# A minibinder against a Glaesserella phosphotransferase family protein

Here is our target, a phosphotransferase family protein from Glaesserella, or possibly one domain of it: MVSKVIYANKTSALLAWLDGQTPSHFSQPLLEKLADQLACLHRFDWQAVRSTTKLTTLNLAERCQFLWQNLPLETQNSLNFTPPFQQISPYQQAICHHDIHLANLVEQDEKLFLIDWEYAAISDPALELALLFHNNPLSAEQKAFFLARYFAKSGFDPTACVAKMVEYQPEIEKLNRLWFRLSHFFDTIFQT

And here is the starting design, a minibinder of 64 residues: MVTRRRIDVTGRVPGIRAASVFVIRDEDTGDVISLVFFEDEEGDTDLVAAVPDEESAIELLENL

In silico complex, binder last:
């Protein structure tokens, strides 16, 4: 219920400490830093911090099911998809941010800070990469550069991981449409 | 390898009593990332930042 508001307060407190700037575009140095930090994060055994974190495991199919069943019947019938949603076996499990875009990046003294971890979960790095590419206006050349650096640093198998990213893409599109329809439904209710 | 530091920040950030930094060093590559968690006054801990090294995390905590 109020976790988003509480998390926004923690993000605001963090931003009050930072004397840095949100980047205006994805430069090559920014992509290098992001690839390096994500590779390190995704290699890390998240269980080493599990006593401190309250992050839960994300199952994308179950998340889509939950959003879908909370829509009105008329809205459900208007969608061009229905349950069951595809279960996708993860390539790996790691701490994932899930909401990387320029507004959630801060650069200070040429160092990259990832902020606003509101949507973070224990999840598949392949899903993280798919969301990164879905949510940001990266060229094909930028994506290729990013992945080459990321896989060199992480040591993950590029073929297996990219195949998993492709599997996630249609489910990400369904998730986004479900989320859009659900937020419109809530806006309608609150406008009465 | 993972090391942890916890710093009391009561009175410096509204509603936050402590910050914890976990410094993660990848022993194969030598790469480092630090995870910063804020603990509120009820003891609830949330991940709030990832930064590229321990120095950056310490500087963040010192600039309250």
């Amino acid at each position: 219920m109020v976790s988003k508001v509480i998390y926004a307060n923690k993000t605001s407190a963090l931003l009050a400490w930072l004397d840095g700037q949100t980047p205006s575009h994805f430069s090559q140095p920014l992509l290098e830093k992001l690839a390096d930090q994500l590779a390190c994060l995704h290699r890390f055994d998240w269980q080493a911090v599990r006593s401190t974190t309250k992050l839960t495991t994300l199952n994308l199919a179950e998340r889509c099911q939950f959003l879908w069943q909370n829509l009105p019947l008329e809205t459900q019938n208007s969608l061009n998809f229905t349950p069951p949603f595809q279960q996708i076996s993860p390539y790996q499990q790691a701490i994932c941010h899930h909401d990387i875009h320029l507004a959630n990046l801060v650069e200070q003294d040429e160092k990259l800070f990832l902020i606003d971890w509101e949507y973070a979960a224990i999840s598949d790095p392949a899903l993280e990469l798919a969301l990164l590419f879905h949510n940001n206006p990266l060229s094909a050349e930028q994506k290729a550069f990013f992945l080459a650096r990321y896989f060199a640093k992480s040591g993950f198998d590029p073929t297996a991981c990219v195949a998993k990213m492709v599997e996630y893409q249609p489910e990400i599109e369904k998730l986004n449409r479900l989320w859009f329809r659900l937020s419109h439904f809530f806006d309608t209710i609150f406008q009465t | 390898m993972v090391t942890r530091r916890r710093i009391d920040v009561t009175g410096r950030v509204p509603g936050i009593r402590a910050a914890s930094v976990f410094v993660i060093r990848d022993e194969d590559t030598g790469d480092v990332i630090s995870l910063v968690f804020f603990e509120d006054e009820e003891g609830d801990t949330d991940l709030v930042a990832a930064v590229p090294d321990e120095e950056s995390a310490i500087e963040l905590l010192e600039n309250l």

The binder has four strands and a helix. Its fourth strand pairs, backbone to backbone, with the target's Leu114 and lies against Trp117. To one side, the target offers a helical face bearing Leu14 and Trp17; to the other, a stretch running from Gln37 through Phe44 to Thr53. Around these, the target's Lys10, Arg43, Lys54, Lys111 and Lys153 meet acidic side chains of the binder.

All the structures and outcomes we will see are computed predictions, and none is measured. Each step makes one change to the template, meaning the best design so far, and is judged against it.

## The third and fourth strands

We begin on the binder's third strand, with alanine in place of Phe38. For this variant, binding to the target is predicted to deteriorate. The phenylalanine ring rests against the target's Lys10, Leu14 and Trp17, whereas alanine makes no lasting contact. A methyl group presumably leaves bare the nonpolar surface that the ring covers, and we keep the starting design as the template.

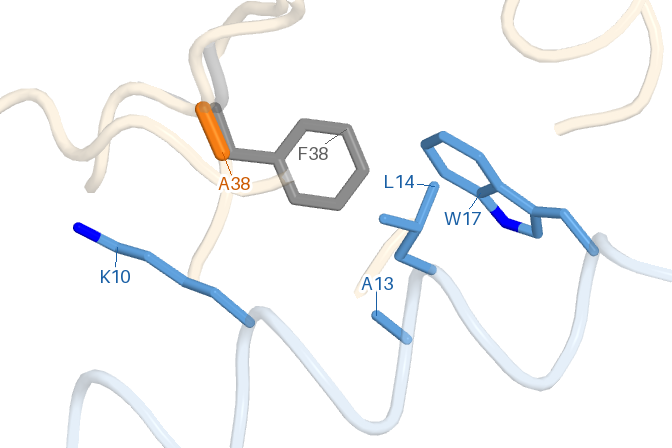
Alanine in place of the binder's Phe38, near the target's Lys10, Ala13, Leu14 and Trp17, with the old side chain gray, the new one orange and target residues blue. Here and below, any dashes link polar atoms that lie close in one sampled model; the text goes by what most predictions agree on, which may be fewer bonds.

Next comes glycine in place of Ala49, on the binder's fourth strand. The prediction labels this change affinity-reducing. Both residues only graze the target's Leu14, Leu114 and Trp117, so the local contacts say little. Elsewhere, the binder's Asp53 settles against the target's Lys111, while its Leu60 leaves the target's Leu18. Glycine may loosen the strand or leave a small cavity. Alanine stays.

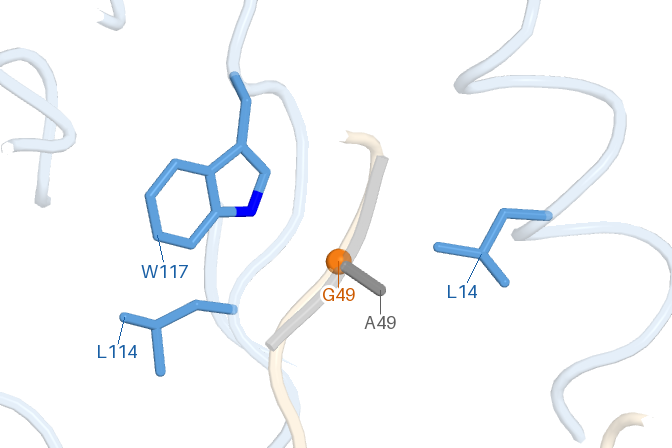
Glycine in place of the binder's Ala49, with the target's Leu14, Leu114 and Trp117.

On the same strand, we put lysine in place of Leu47. Our model estimates that this greatly diminishes binding. Leucine lies against the target's Trp117, and its backbone forms a hydrogen bond with the target's Tyr7. With lysine, the binder cannot be placed reliably, so we have no new contacts to trust. Burying a charge in largely nonpolar surroundings is a plausible cause, and we leave the change behind.

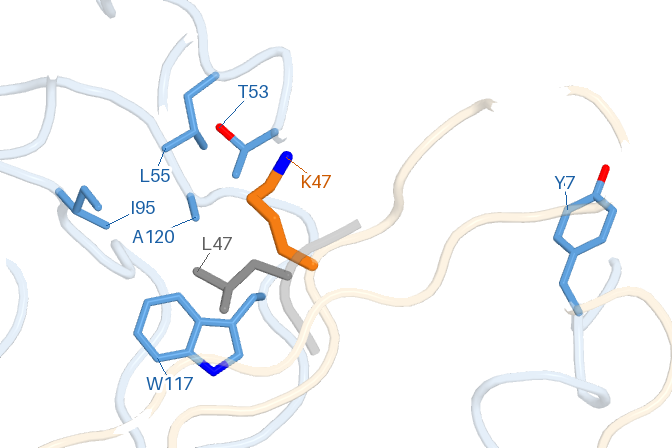
Lysine in place of the binder's Leu47, with target residues including Tyr7, Leu55, Ile95 and Trp117.

Now take lysine in place of the binder's Ala49. With this change, the predicted hold on the target loosens sharply. The binder adopts a different pose, in which the lysine merely brushes the target's Val162, rather than sitting by Leu14, Leu114 and Trp117. I infer that the original pose has no room for a long, charged side chain here. The template stands.

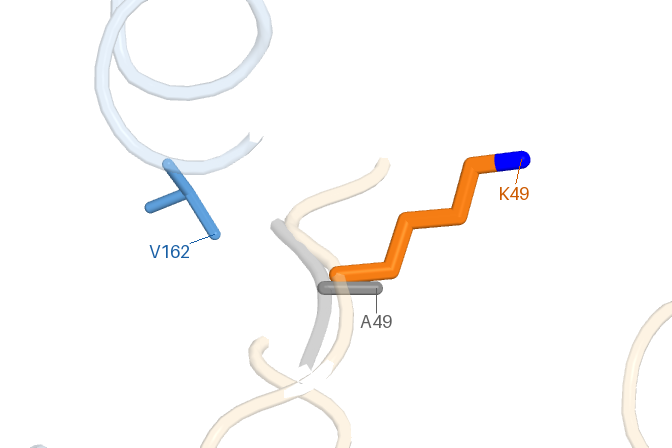
Lysine in place of the binder's Ala49, by the target's Val162, with the old binder laid onto the new pose.

What about tryptophan in place of the binder's Leu47? Once this change is made, the binder is expected to grip the target more loosely than the template does. The large ring keeps contact with the target's Trp117 and reaches Leu55, Ile95 and Ala120, but the backbone hydrogen bond to Tyr7 disappears. Contacts also shift around the target's Phe44 and Val49, and the binder's Asp28 loses its salt bridge to the target's Arg43. The extra bulk may be bought at the cost of how the whole binder sits, so we keep leucine.

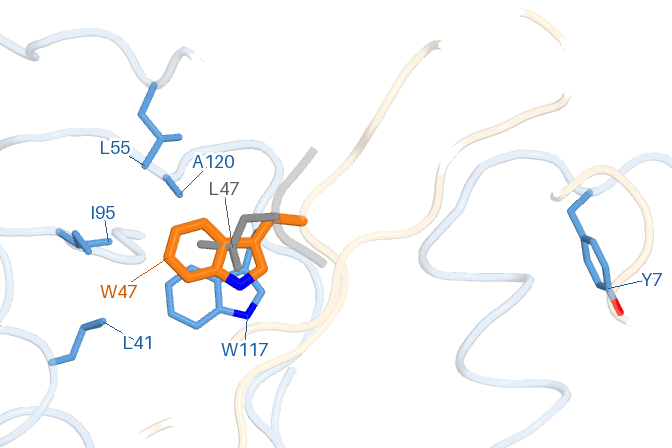
Tryptophan in place of the binder's Leu47, with target residues including Tyr7, Leu55, Ile95, Trp117 and Ala120.

## The rim of the interface

We move to serine in place of Phe37, on the binder's third strand. For this variant, the calculations suggest that binding persists about unchanged. The ring lies on the target's Thr52 and Thr53, and serine holds on to neither. Nearby, the binder's Val2 replaces its Phe22 against the target's Val49, and its Leu47 meets the target's Leu55. Either these shifts compensate or the threonine contacts are worth little. A tie leaves the template as it is.

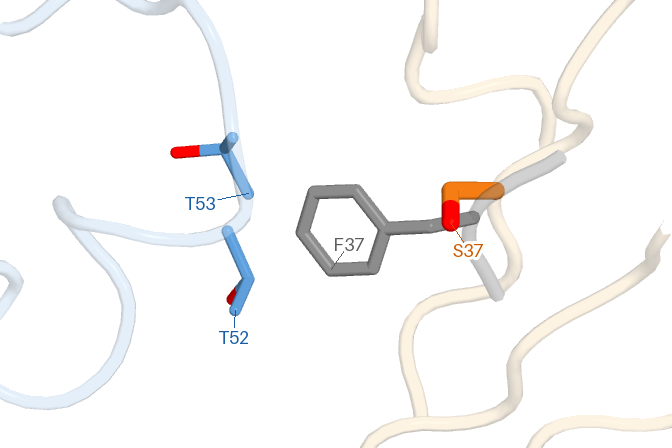
Serine in place of the binder's Phe37, with the target's Thr52 and Thr53.

The next change is asparagine in place of Asp44, on the binder's fourth strand. Its computed annotation is affinity-neutral. Aspartate forms a salt bridge with the target's Lys54, while the uncharged amide finds no regular partner. The binder also loses some contact with the target's Lys10 and Leu14. Exposed salt bridges often contribute little, since water competes for both charges, and that may apply here. We retain aspartate.

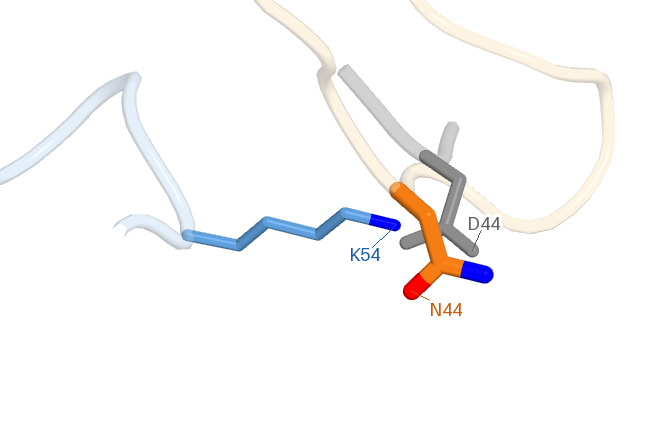
Asparagine in place of the binder's Asp44, with the target's Lys54.

On the binder's third strand, we try asparagine in place of Asp31. Our model estimates that this does not appreciably change binding. The residue trades a salt bridge with the target's Lys153 for packing against Cys40. The binder's Leu60 gains the target's Phe113, and its Asp40 loses the bridge to the target's Lys10. Gains and losses seem to balance, and the template is unaltered.

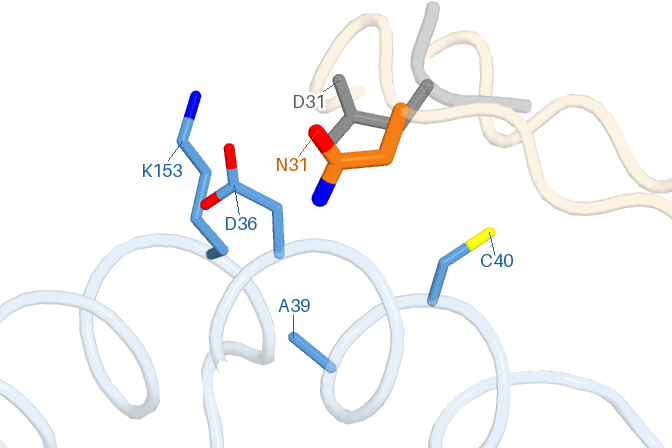
Asparagine in place of the binder's Asp31, with the target's Asp36, Ala39, Cys40 and Lys153.

In the binder's helix, consider aspartate in place of Glu55. With this change, the modelled hold on the target is essentially the same. Glutamate reaches the target's Lys111 to form a salt bridge; aspartate, one carbon shorter, makes no persistent contact. The binder's Asp53, already paired with that lysine, now packs against it too and may cover the loss. Glutamate remains.

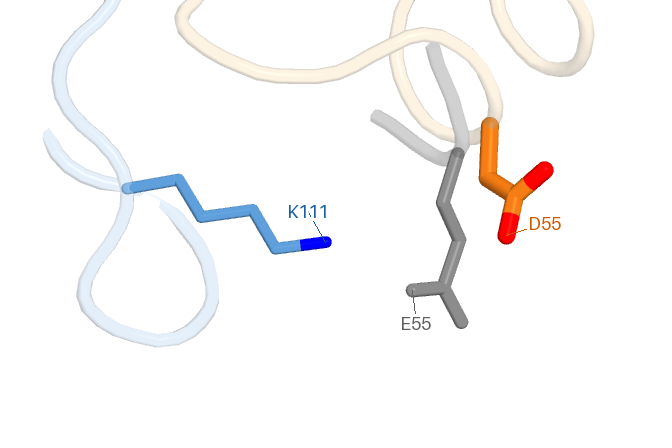
Aspartate in place of the binder's Glu55, with the target's Lys111.

Back on the binder's fourth strand, we have tyrosine in place of Asp46. Once it is in, the binder is predicted to grip about as tightly as the template does. Aspartate touches the target's Tyr7 and Lys10 and pairs with the lysine's charge; tyrosine keeps only the packing on Lys10. Contacts with the target's Thr52 and Leu14 thin out, and the bridge from the binder's Asp40 goes, while its Ser56 gains the target's Phe113. A ring along the lysine's hydrocarbon stem may serve as well as a charge at its tip. We do not carry it forward.

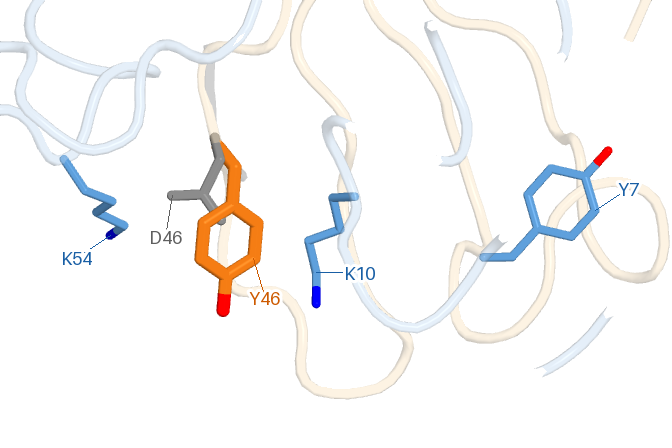
Tyrosine in place of the binder's Asp46, with the target's Tyr7, Lys10 and Lys54.

On the binder's second strand, we put serine in place of Asp26. For this variant, binding probably deteriorates, according to the prediction. Aspartate forms a salt bridge with the target's Arg43, whereas serine only skims Cys40. The binder's Asp46 also comes away from the target's Tyr7. Arginine can offer a carboxylate both charge and well-aligned hydrogen bonds, which may be why this pair matters more than the lysine pairs we have tested. Aspartate stays.

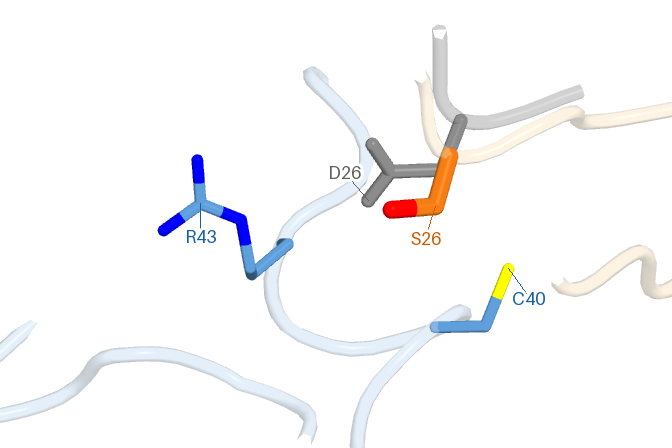
Serine in place of the binder's Asp26, with the target's Cys40 and Arg43.

## The fourth strand along Leu114 and Trp117

Now we try threonine in place of the binder's Leu47. The prediction marks this change as strongly affinity-reducing. Threonine still touches the target's Trp117, but the backbone hydrogen bond to Tyr7 is gone, and neighboring binder residues lose contacts with the target's Tyr7, Lys10 and Leu14. Taken with lysine and tryptophan, this suggests that the position needs a nonpolar side chain of about leucine's size and shape to seat the strand. We stay with leucine.

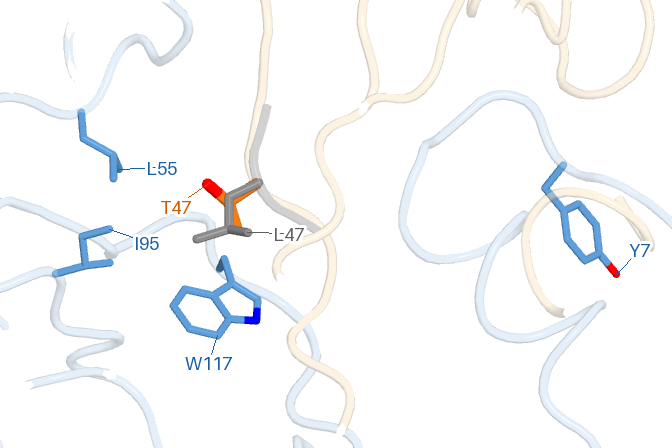
Threonine in place of the binder's Leu47, with the target's Tyr7, Leu55, Ile95 and Trp117.

Two residues along, we put glutamine in place of the binder's Ala49. Our model estimates that this diminishes binding severely. Where alanine lightly touches the target's Leu14, Leu114 and Trp117, glutamine yields no dependable placement of the binder. With the glycine and lysine results, this points to a tight, nonpolar space that suits a methyl group. Sparse contacts, then, need not mean spare room. The template keeps alanine.

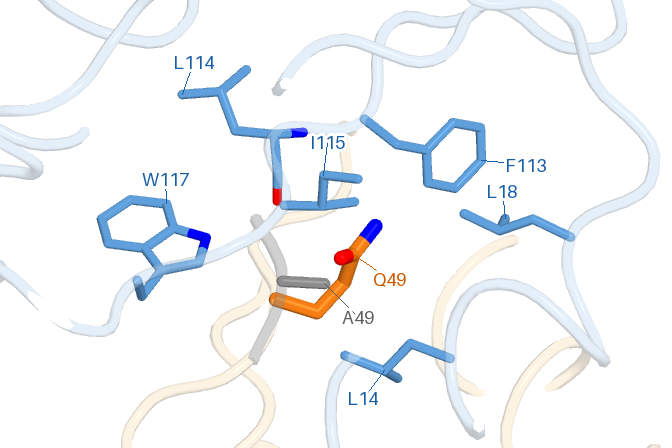
Glutamine in place of the binder's Ala49, with target residues including Leu14, Leu18, Phe113, Leu114 and Trp117.

Next door is valine in place of the binder's Ala50. With this change, the predicted hold on the target tightens. Both residues form a backbone hydrogen bond with the target's Leu114 and lean on Trp117. The only other difference is that the binder's Leu35 leaves the target's Leu41, so the contacts do not explain the gain. A side chain larger than a methyl may simply fit a little more snugly. The Val50 design becomes our template.

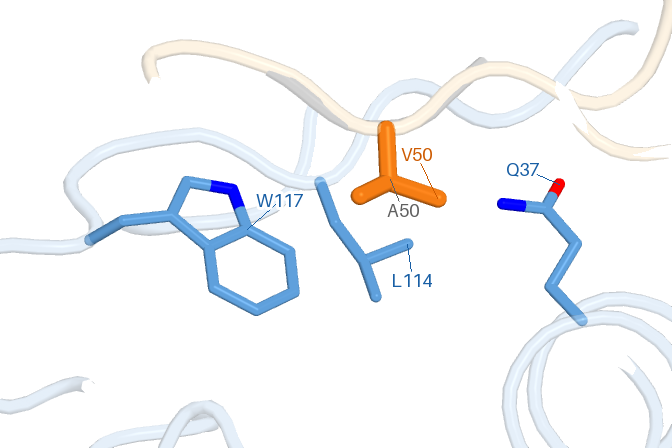
Valine in place of the binder's Ala50, with the target's Gln37, Leu114 and Trp117.

## The fourth strand and its adjoining loop

In the loop after this strand, we put serine in place of the binder's Pro52. Once this change is made, the binder is expected to grip the target more tightly than the template does. Proline rests against the target's Gln37 and Lys111; serine instead forms a hydrogen bond with Gln37. The binder's Val50 now reaches Gln37 too, while its Asp31 and Asp53 pack against the target's Cys40 and Lys111, respectively. The binder's Val2 leaves the target's Phe44, and its Glu55 loses the salt bridge. The new hydrogen bond, perhaps helped by a backbone freed from proline's ring, seems to outweigh those losses. The template now carries Val50 and Ser52.

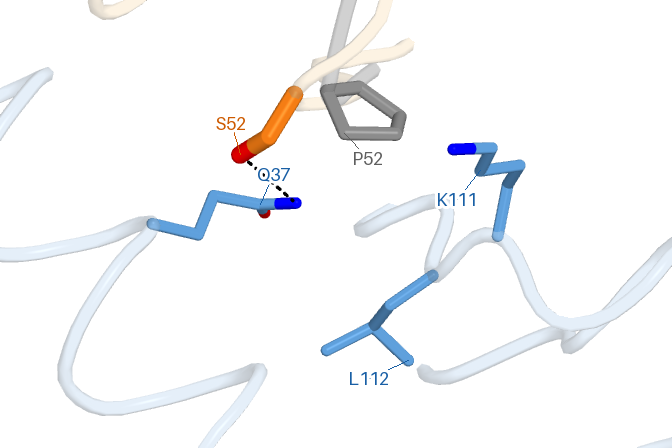
Serine in place of the binder's Pro52, with the target's Gln37, Lys111 and Leu112.

Within the strand, we try isoleucine in place of the binder's Val48. For this variant, computed binding persists much as before. Valine touches the target's Leu14, and isoleucine extends to Tyr7 and Lys10 as well. There is apparently room for another carbon, but little reward for it, so valine remains.

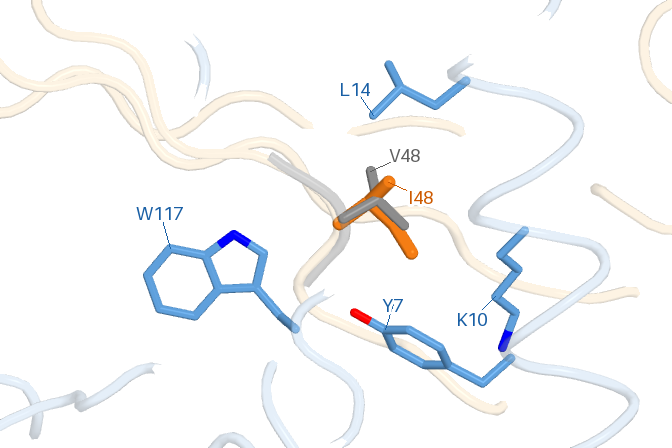
Isoleucine in place of the binder's Val48, with the target's Tyr7, Lys10, Leu14 and Trp117.

Then comes serine in place of the binder's Val51. The modelled verdict is affinity-reducing. Both side chains touch the target's Phe113, but a small hydroxyl-bearing group is probably a poorer partner for that ring than valine's methyls. The binder's Leu60 also loses the target's Leu14, hinting at looser packing nearby. We keep valine.

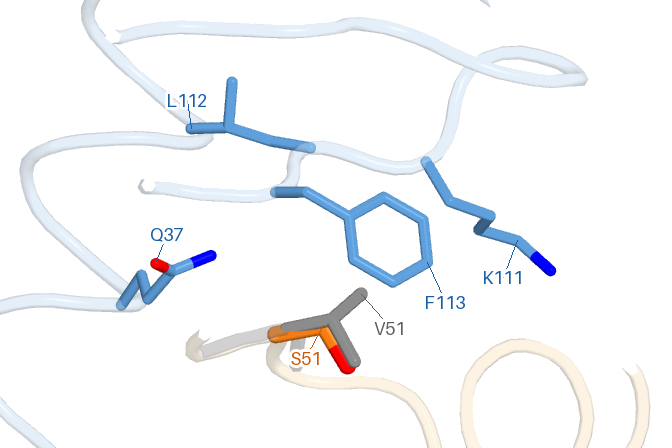
Serine in place of the binder's Val51, with the target's Gln37, Lys111, Leu112 and Phe113.

Now consider serine in place of the binder's Val50. Our model estimates that this leaves binding about where it is. The backbone hydrogen bond to the target's Leu114 and the contact with Trp117 both survive. Packing on the target's Gln37 gives way to a hydrogen bond, and the backbone of the binder's Val51 bonds to Gln37 as well. Polar contacts seem able to stand in for packing here, so hydrophobicity alone cannot be what this position asks for. The template keeps Val50.

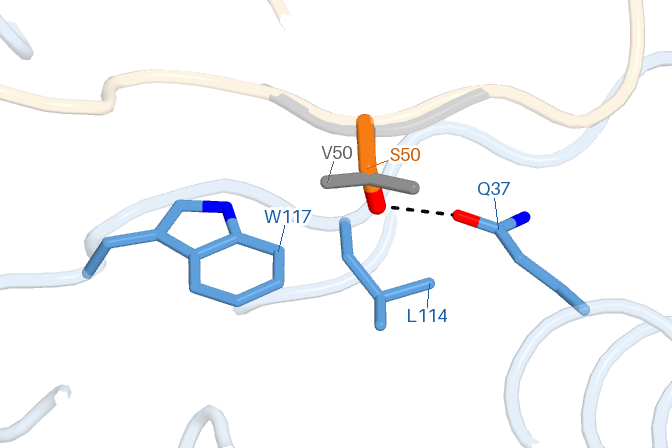
Serine in place of the binder's Val50, with the target's Gln37, Leu114 and Trp117.

## The whole interface

The best design overall has valine in place of Ala50 and serine in place of Pro52. It is predicted to bind far better than the starting design, and its interface is modelled with confidence.

Here is its sequence: MVTRRRIDVTGRVPGIRAASVFVIRDEDTGDVISLVFFEDEEGDTDLVAVVSDEESAIELLENL

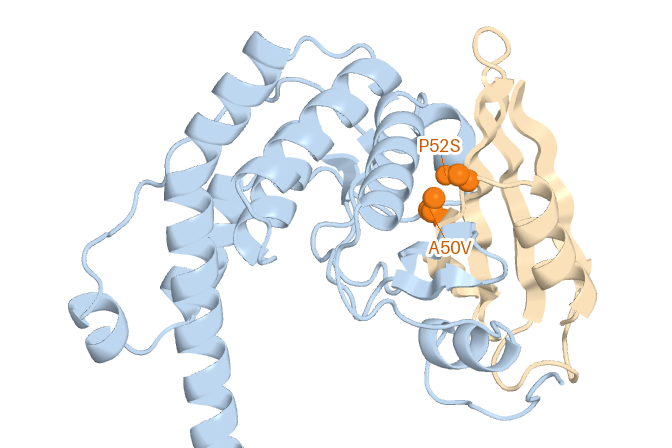
The whole final complex, with the target pale blue, the binder pale orange and the side chains that differ from the start as orange spheres.

So what does this target want? The predictions favor a binder strand paired with the target's Leu114, with side chains closely matched to their surroundings. On the binder, that means leucine at 47 against the target's Trp117, alanine at 49, and a nonpolar residue such as valine at 51 against the target's Phe113. Position 48 accepts valine or isoleucine. Position 50 prefers valine to alanine, with serine doing about as well as valine once Ser52 is present. At 52, the predictions favor serine, which can hydrogen-bond to the target's Gln37.

Beyond that strand, they favor a large nonpolar side chain at binder position 38, covering the target's helix around Leu14, and an acid at 26, facing the target's Arg43. The binder's Phe37 and its acids at 31, 44, 46 and 55 each tolerate the one replacement tried.

The changes to avoid, on these predictions, are long polar side chains or glycine at 49; charged, small polar or oversized ones at 47; and trimming 26, 38 or 51 to serine or alanine as we did here. Throughout, the models seem to reward how well a side chain fits its place more than how many target residues it touches.